Designing a minibinder against a Flavicella DUF6452 protein

The target is a DUF6452 family protein from Flavicella, and the sequence used here may be a single domain of it.

Target sequence: MKKIFLVFTTLLYLLTSCEDDDFCDDPTTPRLIIEFYDKEDPTTRKQVPIYAWADQKDSIYQLVLTDSILLPLNTQSTSTKYKLSTTNDVETLDLTYTTSDVFISEGCGYIAHFNDFGANLEPIIDPELESWIDRIEVNVTKIENETETHIKVYH

Starting binder, 63 residues: QPRRLTREERRRERQILQRMKQDIQRELERLGGYPENPADQQKLIRMWEQYRRRLEDFLRRYQ

A model of the two together, with the target as the first chain:
Amino acid sequence: MKKIFLVFTTLLYLLTSCEDDDFCDDPTTPRLIIEFYDKEDPTTRKQVPIYAWADQKDSIYQLVLTDSILLPLNTQSTSTKYKLSTTNDVETLDLTYTTSDVFISEGCGYIAHFNDFGANLEPIIDPELESWIDRIEVNVTKIENETETHIKVYH
Amino acid sequence: QPRRLTREERRRERQILQRMKQDIQRELERLGGYPENPADQQKLIRMWEQYRRRLEDFLRRYQ
């Protein structure tokens, strides 16, 4: 009896240590990847103390020194606006796209992909306000994963 | 929604925004750069949130 109980207890422990096979490990809706580069040396990453927020939303980044950020896109709209700021000035990034729902599995459900992707900086309407971004490059026309940079920002 | 700013109001708001930026810049200079200390980080974040909210209102009402 003691040996059978010990073996049963060990098997039960091993079962509780295994991951559940119906757990979803598949991809999720991709976020926008922005990387920051030096305008004078465009192959060199350049950190920035970044603030980032969508209009009328809480900040996603608050004074974070980094050379890259991940920003969700609005799946319920054909556009998202993000404000990007350092300690000096704010610029608005306009993101435009269409969305498609992609079935992953019964367990994972659907995610969104973004097509016809475009991005532009809004013109600064007050001439007394300054720009901190030199230019942007949009590297993709679709956002389907987080495996490559979607936008490069030079500053 | 919010009414547009007059020319005089835009001038006043620019002056206020510029002072808020200068206050943030002075605090960074006093600290010797971007702080690792949580209390100093929170002070800068509070100063920046005040600036951000005022800047957003200004931009919304500019036209």

The site combines strands and loops. The target's strands supply the aromatic Tyr51 and Trp53, the aliphatic Leu63, Leu65 and Val90, and Pro49, Gln62, Lys83 and Ser85. Its loops, rich in acidic and polar residues, run from Asp55 to Ser59, Thr87 to Asp89 and Ile125 to Glu130.

Nothing here is measured: the structures are computed, and each mutation's effect is inferred from how a model rates the predicted interface. Every round mutates the running best and is compared with it. At first this is the starting binder, a design with two helices that the model cannot place on the target with confidence.

1. What does Lys21Asn + Leu55Val do? The binder's Lys21 is in helix 1 and its Leu55 in helix 2, neither with known partners. The pair ranks worse and is dropped. Placement stays uncertain, so the result cannot be traced to the lost charge or to the smaller hydrophobic side chain.

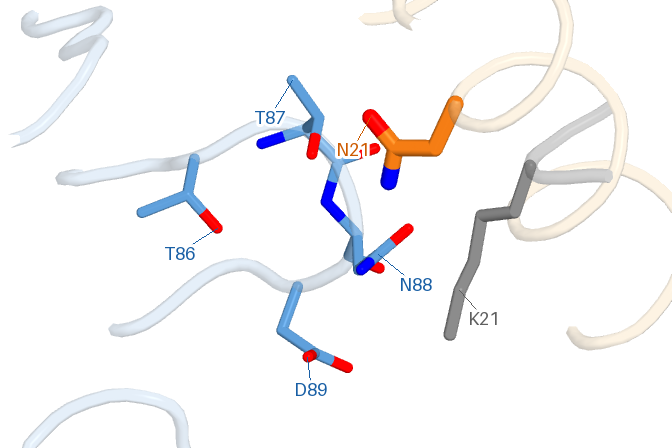
Lys21Asn near target Thr87, Asn88 and Asp89, with the old side chain in gray, the new one in orange and target residues in blue. Only one of the repeated predictions is pictured each time, with dashes for its possible hydrogen bonds; the description keeps to bonds found in a majority of the models.

2. How does Leu55Lys fare? It puts a flexible, charged side chain in place of the same leucine, whose contacts are undefined. The mutation is predicted to be damaging, and leucine stays. No reliable binding mode emerges, though the result may reflect a preference for hydrophobic character here.

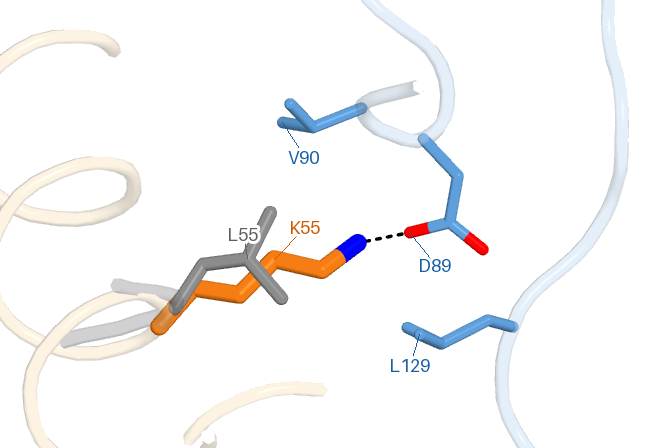
Leu55Lys with target Asp89, Val90 and Leu129.

3. What follows from Arg60Ala? This removes a long, positive side chain, with no established partner, from late in helix 2. The change is predicted to be tolerated, leaving the running best as it is. Ala60 has no consistent contact with the target, which suggests a peripheral position.

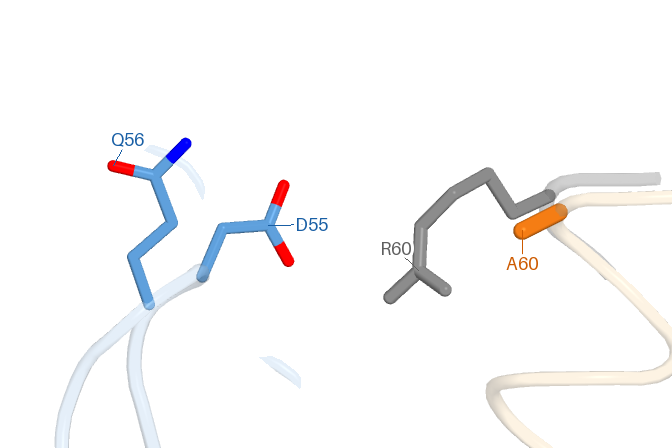
Arg60Ala with target Asp55 and Gln56.

4. How does Arg52Gln + Leu55Phe compare? These helix 2 residues lie about a turn apart, with no dependable contacts to go on. By the model, the double mutant is less likely to bind, and it is set aside. Its position on the target is unresolved, and the lost charge cannot be separated from the added aromatic bulk.

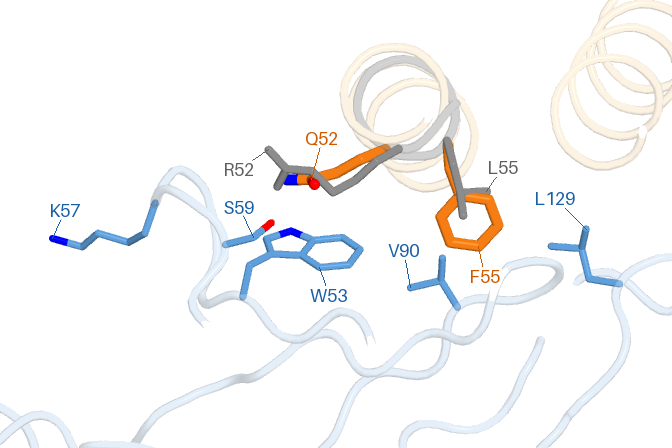
Arg52Gln + Leu55Phe with target Trp53, Lys57, Ser59, Val90 and Leu129.

5. What about Arg52Asp? The binder's arginine, whose partners are unknown, gives way to a short side chain of opposite charge. This is expected to hurt, so arginine remains. An acid may be unwelcome near an already acidic site, but the model offers no trustworthy arrangement to confirm that.

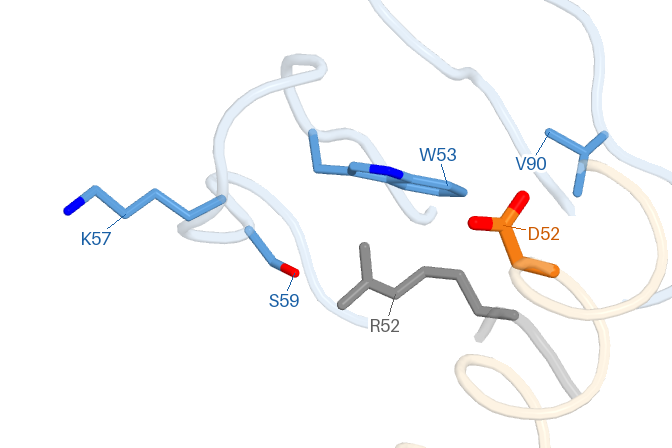
Arg52Asp with target Trp53, Lys57, Ser59 and Val90.

6. What is the effect of Tyr62His? The tyrosine sits in the binder's tail, beyond helix 2, with no assignable contacts. The variant ranks about level and is not adopted. His62 rests against target Asp126 and hydrogen-bonds to it, so a plausible new contact need not improve the prediction.

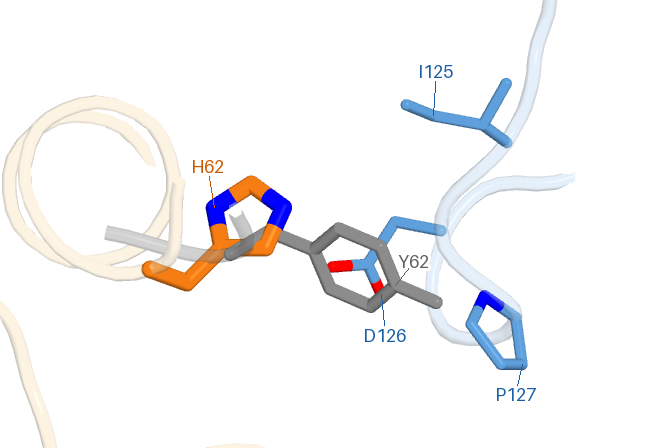
Tyr62His with target Ile125, Asp126 and Pro127.

7. Where does Glu56Arg + Tyr62Leu lead? It reverses a charge in helix 2 and removes the tail's aromatic ring, neither of which has a known partner. The combination ranks worse and is discarded. The model is again unsure where the binder sits, and either mutation could be responsible.

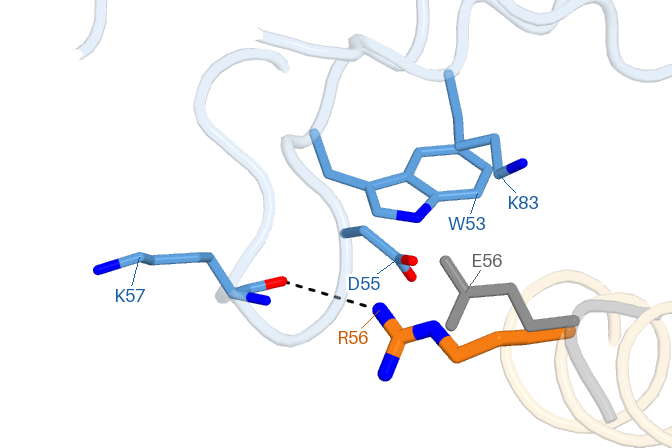
Glu56Arg with target Trp53, Asp55, Lys57 and Lys83.

8. What comes of Gln25Leu? A polar helix 1 residue without defined contacts becomes hydrophobic. The prediction hardly moves, and the starting binder remains the running best. The extra nonpolar surface does not settle the binder into any clear position.

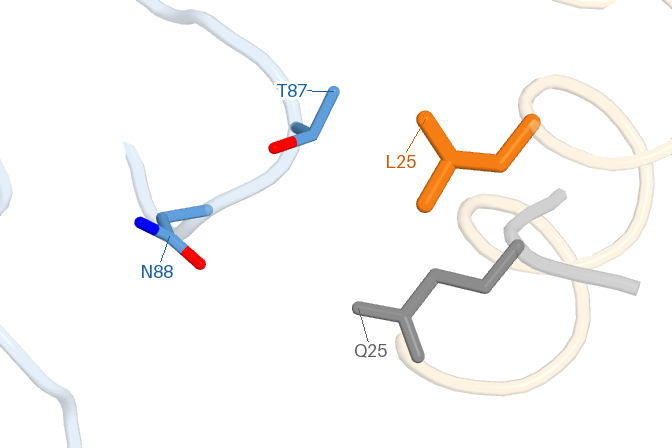
Gln25Leu with target Thr87 and Asn88.

9. What does Gln18Arg + Trp48His do? It adds a positive charge to helix 1 and puts a smaller, more polar ring in helix 2, at positions with no known contacts. The pair is predicted to be strongly advantageous and becomes the running best. The binder now has a defined placement. Arg18 forms a salt bridge with target Glu128. His48 lies against target Tyr51, Trp53 and Thr87, and hydrogen-bonds to Ser85 and the Thr87 backbone. Arginine plausibly complements the acidic loop, while histidine offers both a flat face for aromatic neighbors and nitrogens for polar ones. This round cannot divide the credit between them.

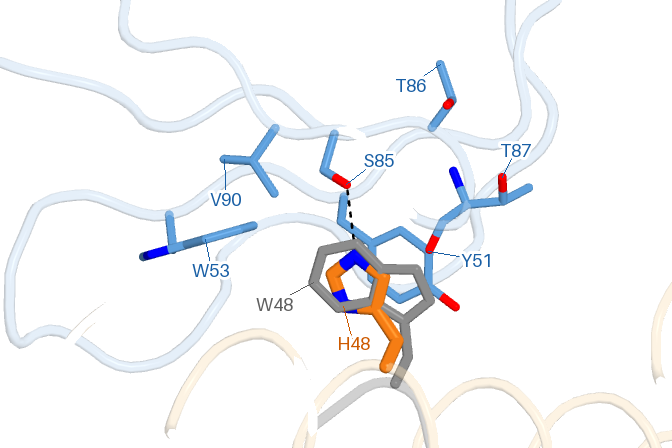
Trp48His with target Tyr51, Trp53, Ser85 and Thr87.

10. How does Ile45Tyr fare? In the running best, this helix 2 isoleucine nestles against target Gln62 and Leu63. The mutant ranks far worse and is rejected. The model can no longer place the binder reliably, perhaps because a long, rigid ring does not fit where a compact branched side chain does.

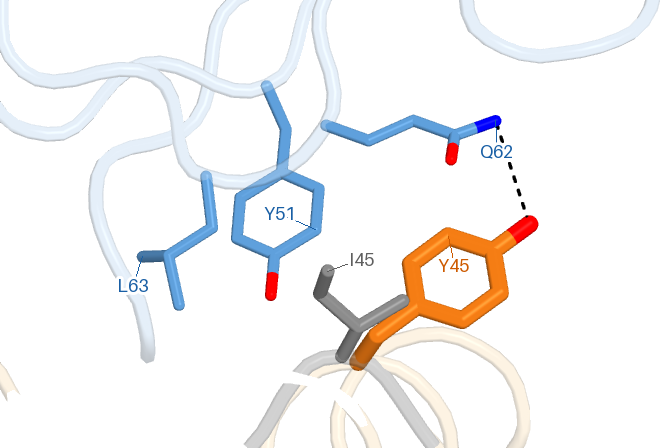
Ile45Tyr with target Tyr51, Gln62 and Leu63.

11. What happens with His48Val + Leu55Met? The binder's His48 touches target Tyr51 and Trp53 and bonds to Ser85 and Thr87, while its Leu55 leans on target Val90 and Leu129. By the model, this variant is much less likely to bind, so both residues stay. The defined binding mode disappears. Valine lacks histidine's ring and its hydrogen-bonding atoms, a likely cause, although the methionine may also contribute.

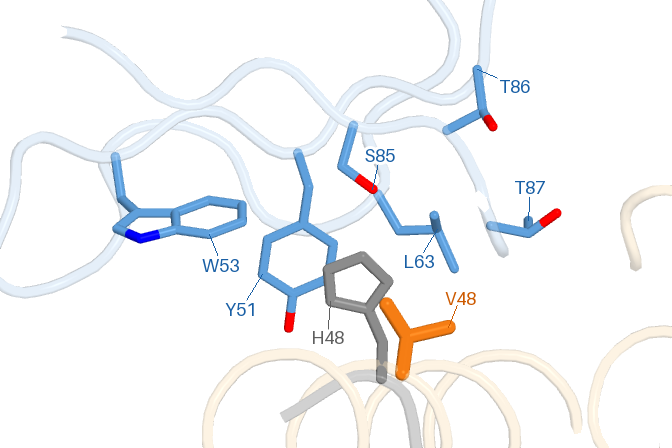
His48Val with target Tyr51, Trp53, Ser85 and Thr87.

12. What is the effect of Glu49Leu? This helix 2 glutamate only grazes target Gln62. The swap is predicted to be tolerated, with no gain, and is not carried forward. Leucine makes the same glancing contact, so the position probably lies at the rim, where its chemistry matters little.

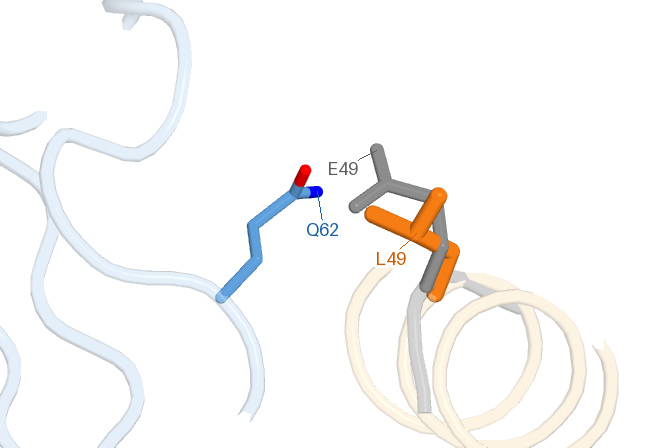
Glu49Leu with target Gln62.

13. How does Leu55Ala compare? The binder's leucine covers target Val90 and Leu129. Shortening it is expected to hurt, and the running best stands. Ala55 keeps no lasting hold on the target. Elsewhere, binder Arg18 settles against target Glu128 and binder Glu56 gains a salt bridge with target Lys83, but these apparently do not make up for the lost hydrophobic packing. This reading also fits the poorer result with lysine in round 2.

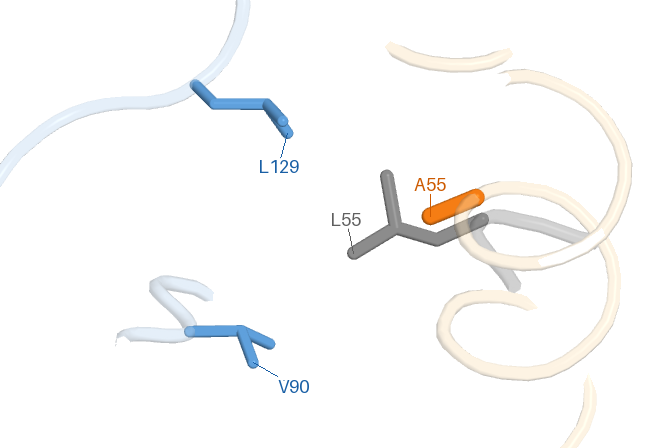
Leu55Ala with target Val90 and Leu129.

14. What follows from Leu44Phe + Tyr51Met? In helix 2, the binder's Leu44 meets target Leu63, and the binder's Tyr51 lies against target Asn88 and hydrogen-bonds to its backbone. The pair ranks worse and is not kept. Phe44 only brushes target Tyr51 and Leu63. Met51 touches target Asn88 and Val90 but lacks the hydrogen bond, and binder His48 loses its packing against target Thr87. Looser contacts at either mutated position could account for the decline.

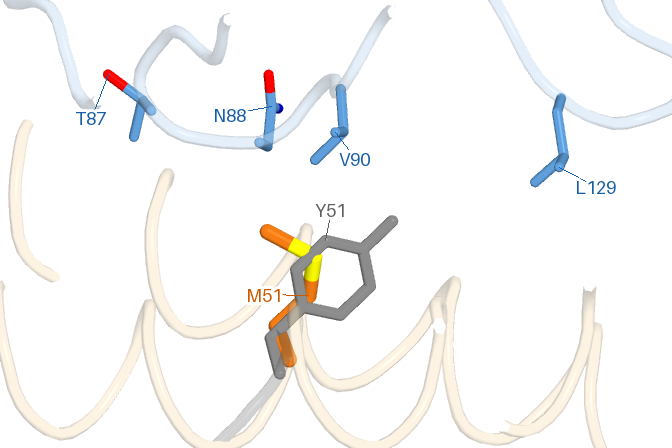
Tyr51Met with target Thr87, Asn88, Val90 and Leu129.

15. What about Ile45Lys? The isoleucine's partners are target Gln62 and Leu63. The mutation is predicted to be damaging, so isoleucine stays. Lysine reaches the same partners, while binder Tyr62 loses touch with target Ile125. The local contacts alone do not explain the result, but alongside round 10 it suggests that a compact, nonpolar side chain suits this spot best.

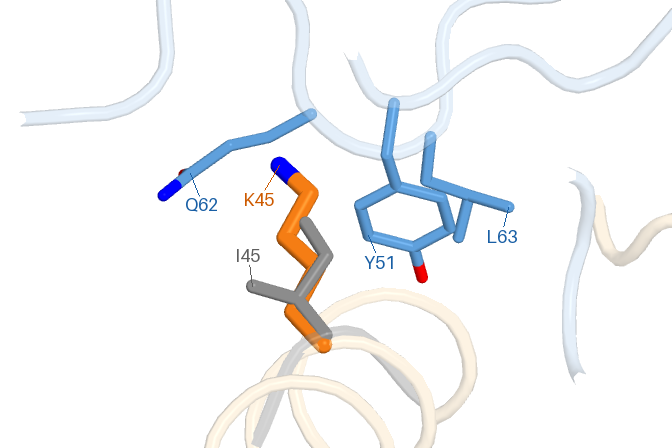
Ile45Lys with target Tyr51, Gln62 and Leu63.

16. Where does Tyr51Arg + Arg60Lys lead? The binder's Tyr51 touches target Asn88 and bonds to its backbone, whereas Arg60 just skims target Gln56. The variant is much less likely to bind, by the model, and is abandoned. Its placement becomes uncertain. Since alanine is tolerated at position 60 in the starting binder, losing the tyrosine is the likelier cause, though that mutation is never tested alone.

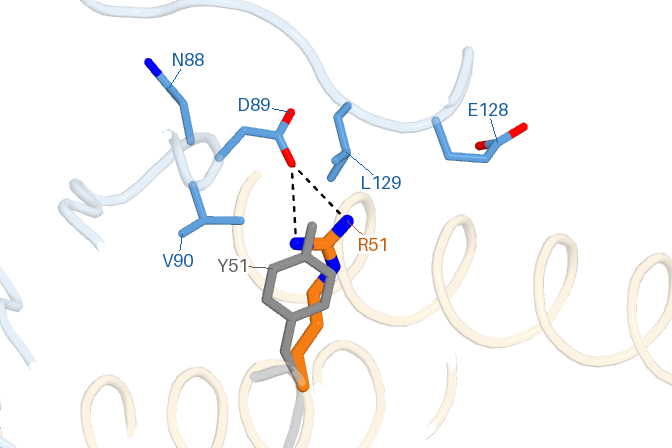
Tyr51Arg with target Asn88, Asp89, Val90, Glu128 and Leu129.

17. What does His48Tyr do? The histidine sits against target Tyr51, Trp53 and Thr87, with hydrogen bonds to Ser85 and the Thr87 backbone. The mutant ranks far worse, and histidine is retained. Tyr48 touches target Tyr51, Leu63 and Thr87 and bonds to Ser85 and the Thr86 backbone, but misses Trp53. Binder Glu49 gains hydrogen bonds to target Tyr51 and Ser59. However, binder Gln41 and Leu44 leave target Leu63, and binder Tyr51 loses its bond to the target's Asn88 backbone. The larger ring seems to shift the helix out of its fit. Tryptophan and valine also appear only in much poorer designs, suggesting that both size and polarity matter here.

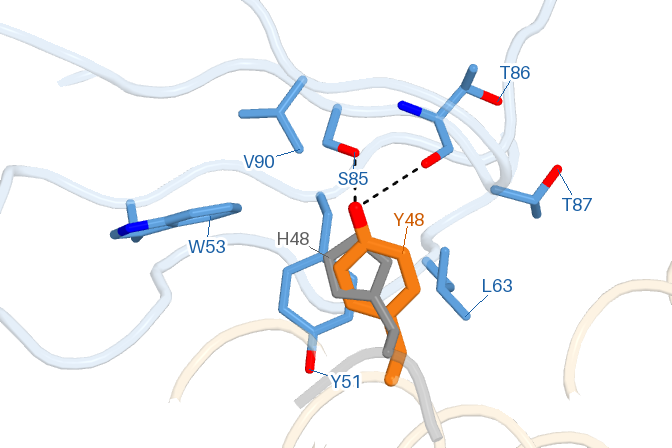
His48Tyr with target Tyr51, Trp53, Leu63, Ser85, Thr86 and Thr87.

18. How does Glu56Asp fare? The binder's glutamate rests on and hydrogen-bonds to target Trp53, close to the like-charged target Asp55. The shorter acid is predicted to be advantageous and joins the running best. Asp56 keeps the hydrogen bond and remains near Asp55, but now lies against target Lys83 and forms a salt bridge with it. Better placement of the charge probably outweighs the losses elsewhere: binder Tyr34's bond to the target's Leu63 backbone, His48's packing on target Thr87, and Tyr62's on target Ile125.

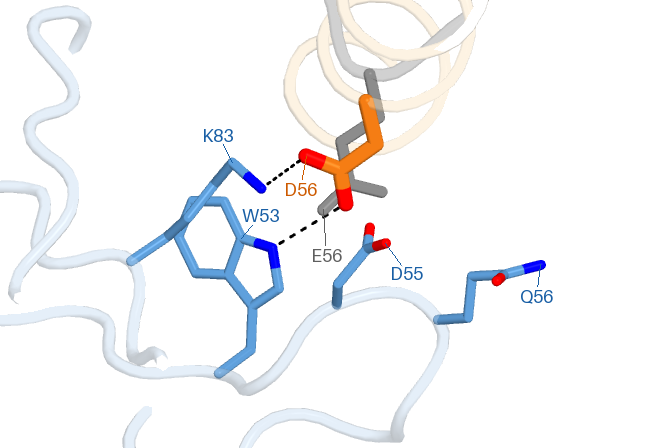
Glu56Asp with target Trp53, Asp55, Gln56 and Lys83.

19. What comes of Asp56Thr? The aspartate pairs with target Lys83 and hydrogen-bonds to Trp53, with target Asp55 nearby. The neutral replacement is expected to hurt and is not adopted. Thr56 makes only fleeting contact with target Trp53 and Asp55. Relieving the repulsion from Asp55 seems to be worth less than the lost salt bridge and hydrogen bond.

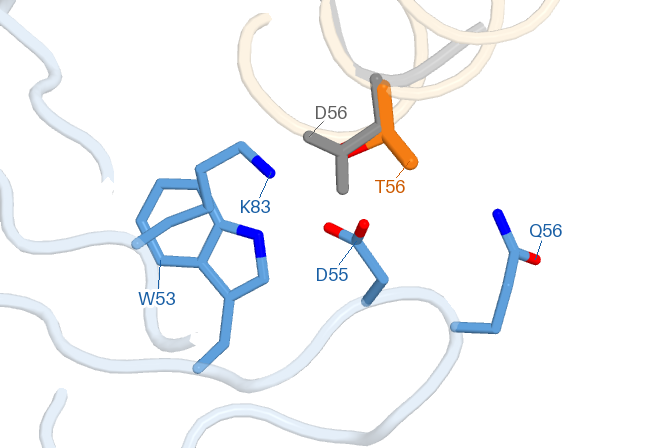
Asp56Thr with target Trp53, Asp55, Gln56 and Lys83.

The best design overall carries Gln18Arg + Trp48His + Glu56Asp. It ranks far better than the start, and the model is confident of its interface.

Final binder: QPRRLTREERRRERQILRRMKQDIQRELERLGGYPENPADQQKLIRMHEQYRRRLDDFLRRYQ

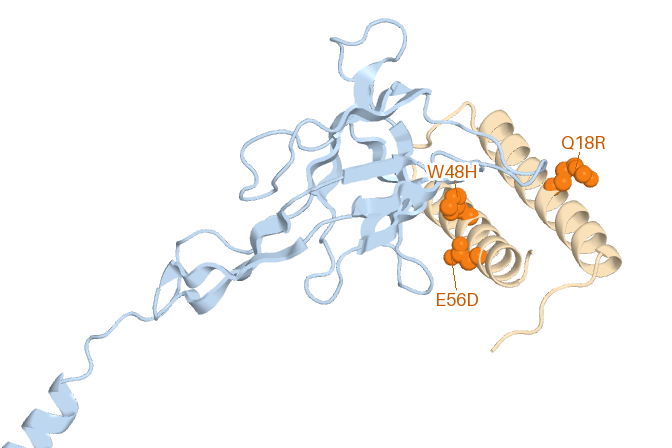
The final complex, with the target in pale blue, the binder in pale orange and the side chains that differ from the start as orange spheres.

What does this target want? The predictions favor an interface centered on the binder's helix 2. At position 48 they favor histidine, a small ring that fits against target Tyr51 and Trp53 while bonding to Ser85 and the Thr87 backbone. They favor hydrophobic side chains of moderate size on either side: Ile45 against target Gln62 and Leu63, and Leu55 over target Val90 and Leu129. Position 56 does best with a short acid that reaches target Lys83 and Trp53. Binder Arg52, on target Trp53 and the Lys57 backbone, is worth keeping. So are binder Tyr51, on target Asn88, and Leu44, on target Leu63, though the evidence for these comes from paired mutations.

In the modelled complex, helix 1 offers positive charges to the target's acidic loops: Arg14 to Asp126, Arg18 to Glu128 and Lys21 to Asp89. None of these is tested alone. Binder positions 25, 49, 60 and 62 appear more forgiving, although only 49 is changed alone after the binding mode is established.

The predictions argue against tyrosine at binder positions 45 and 48, lysine at 45 or 55, alanine at 55, aspartate at 52 and threonine at 56.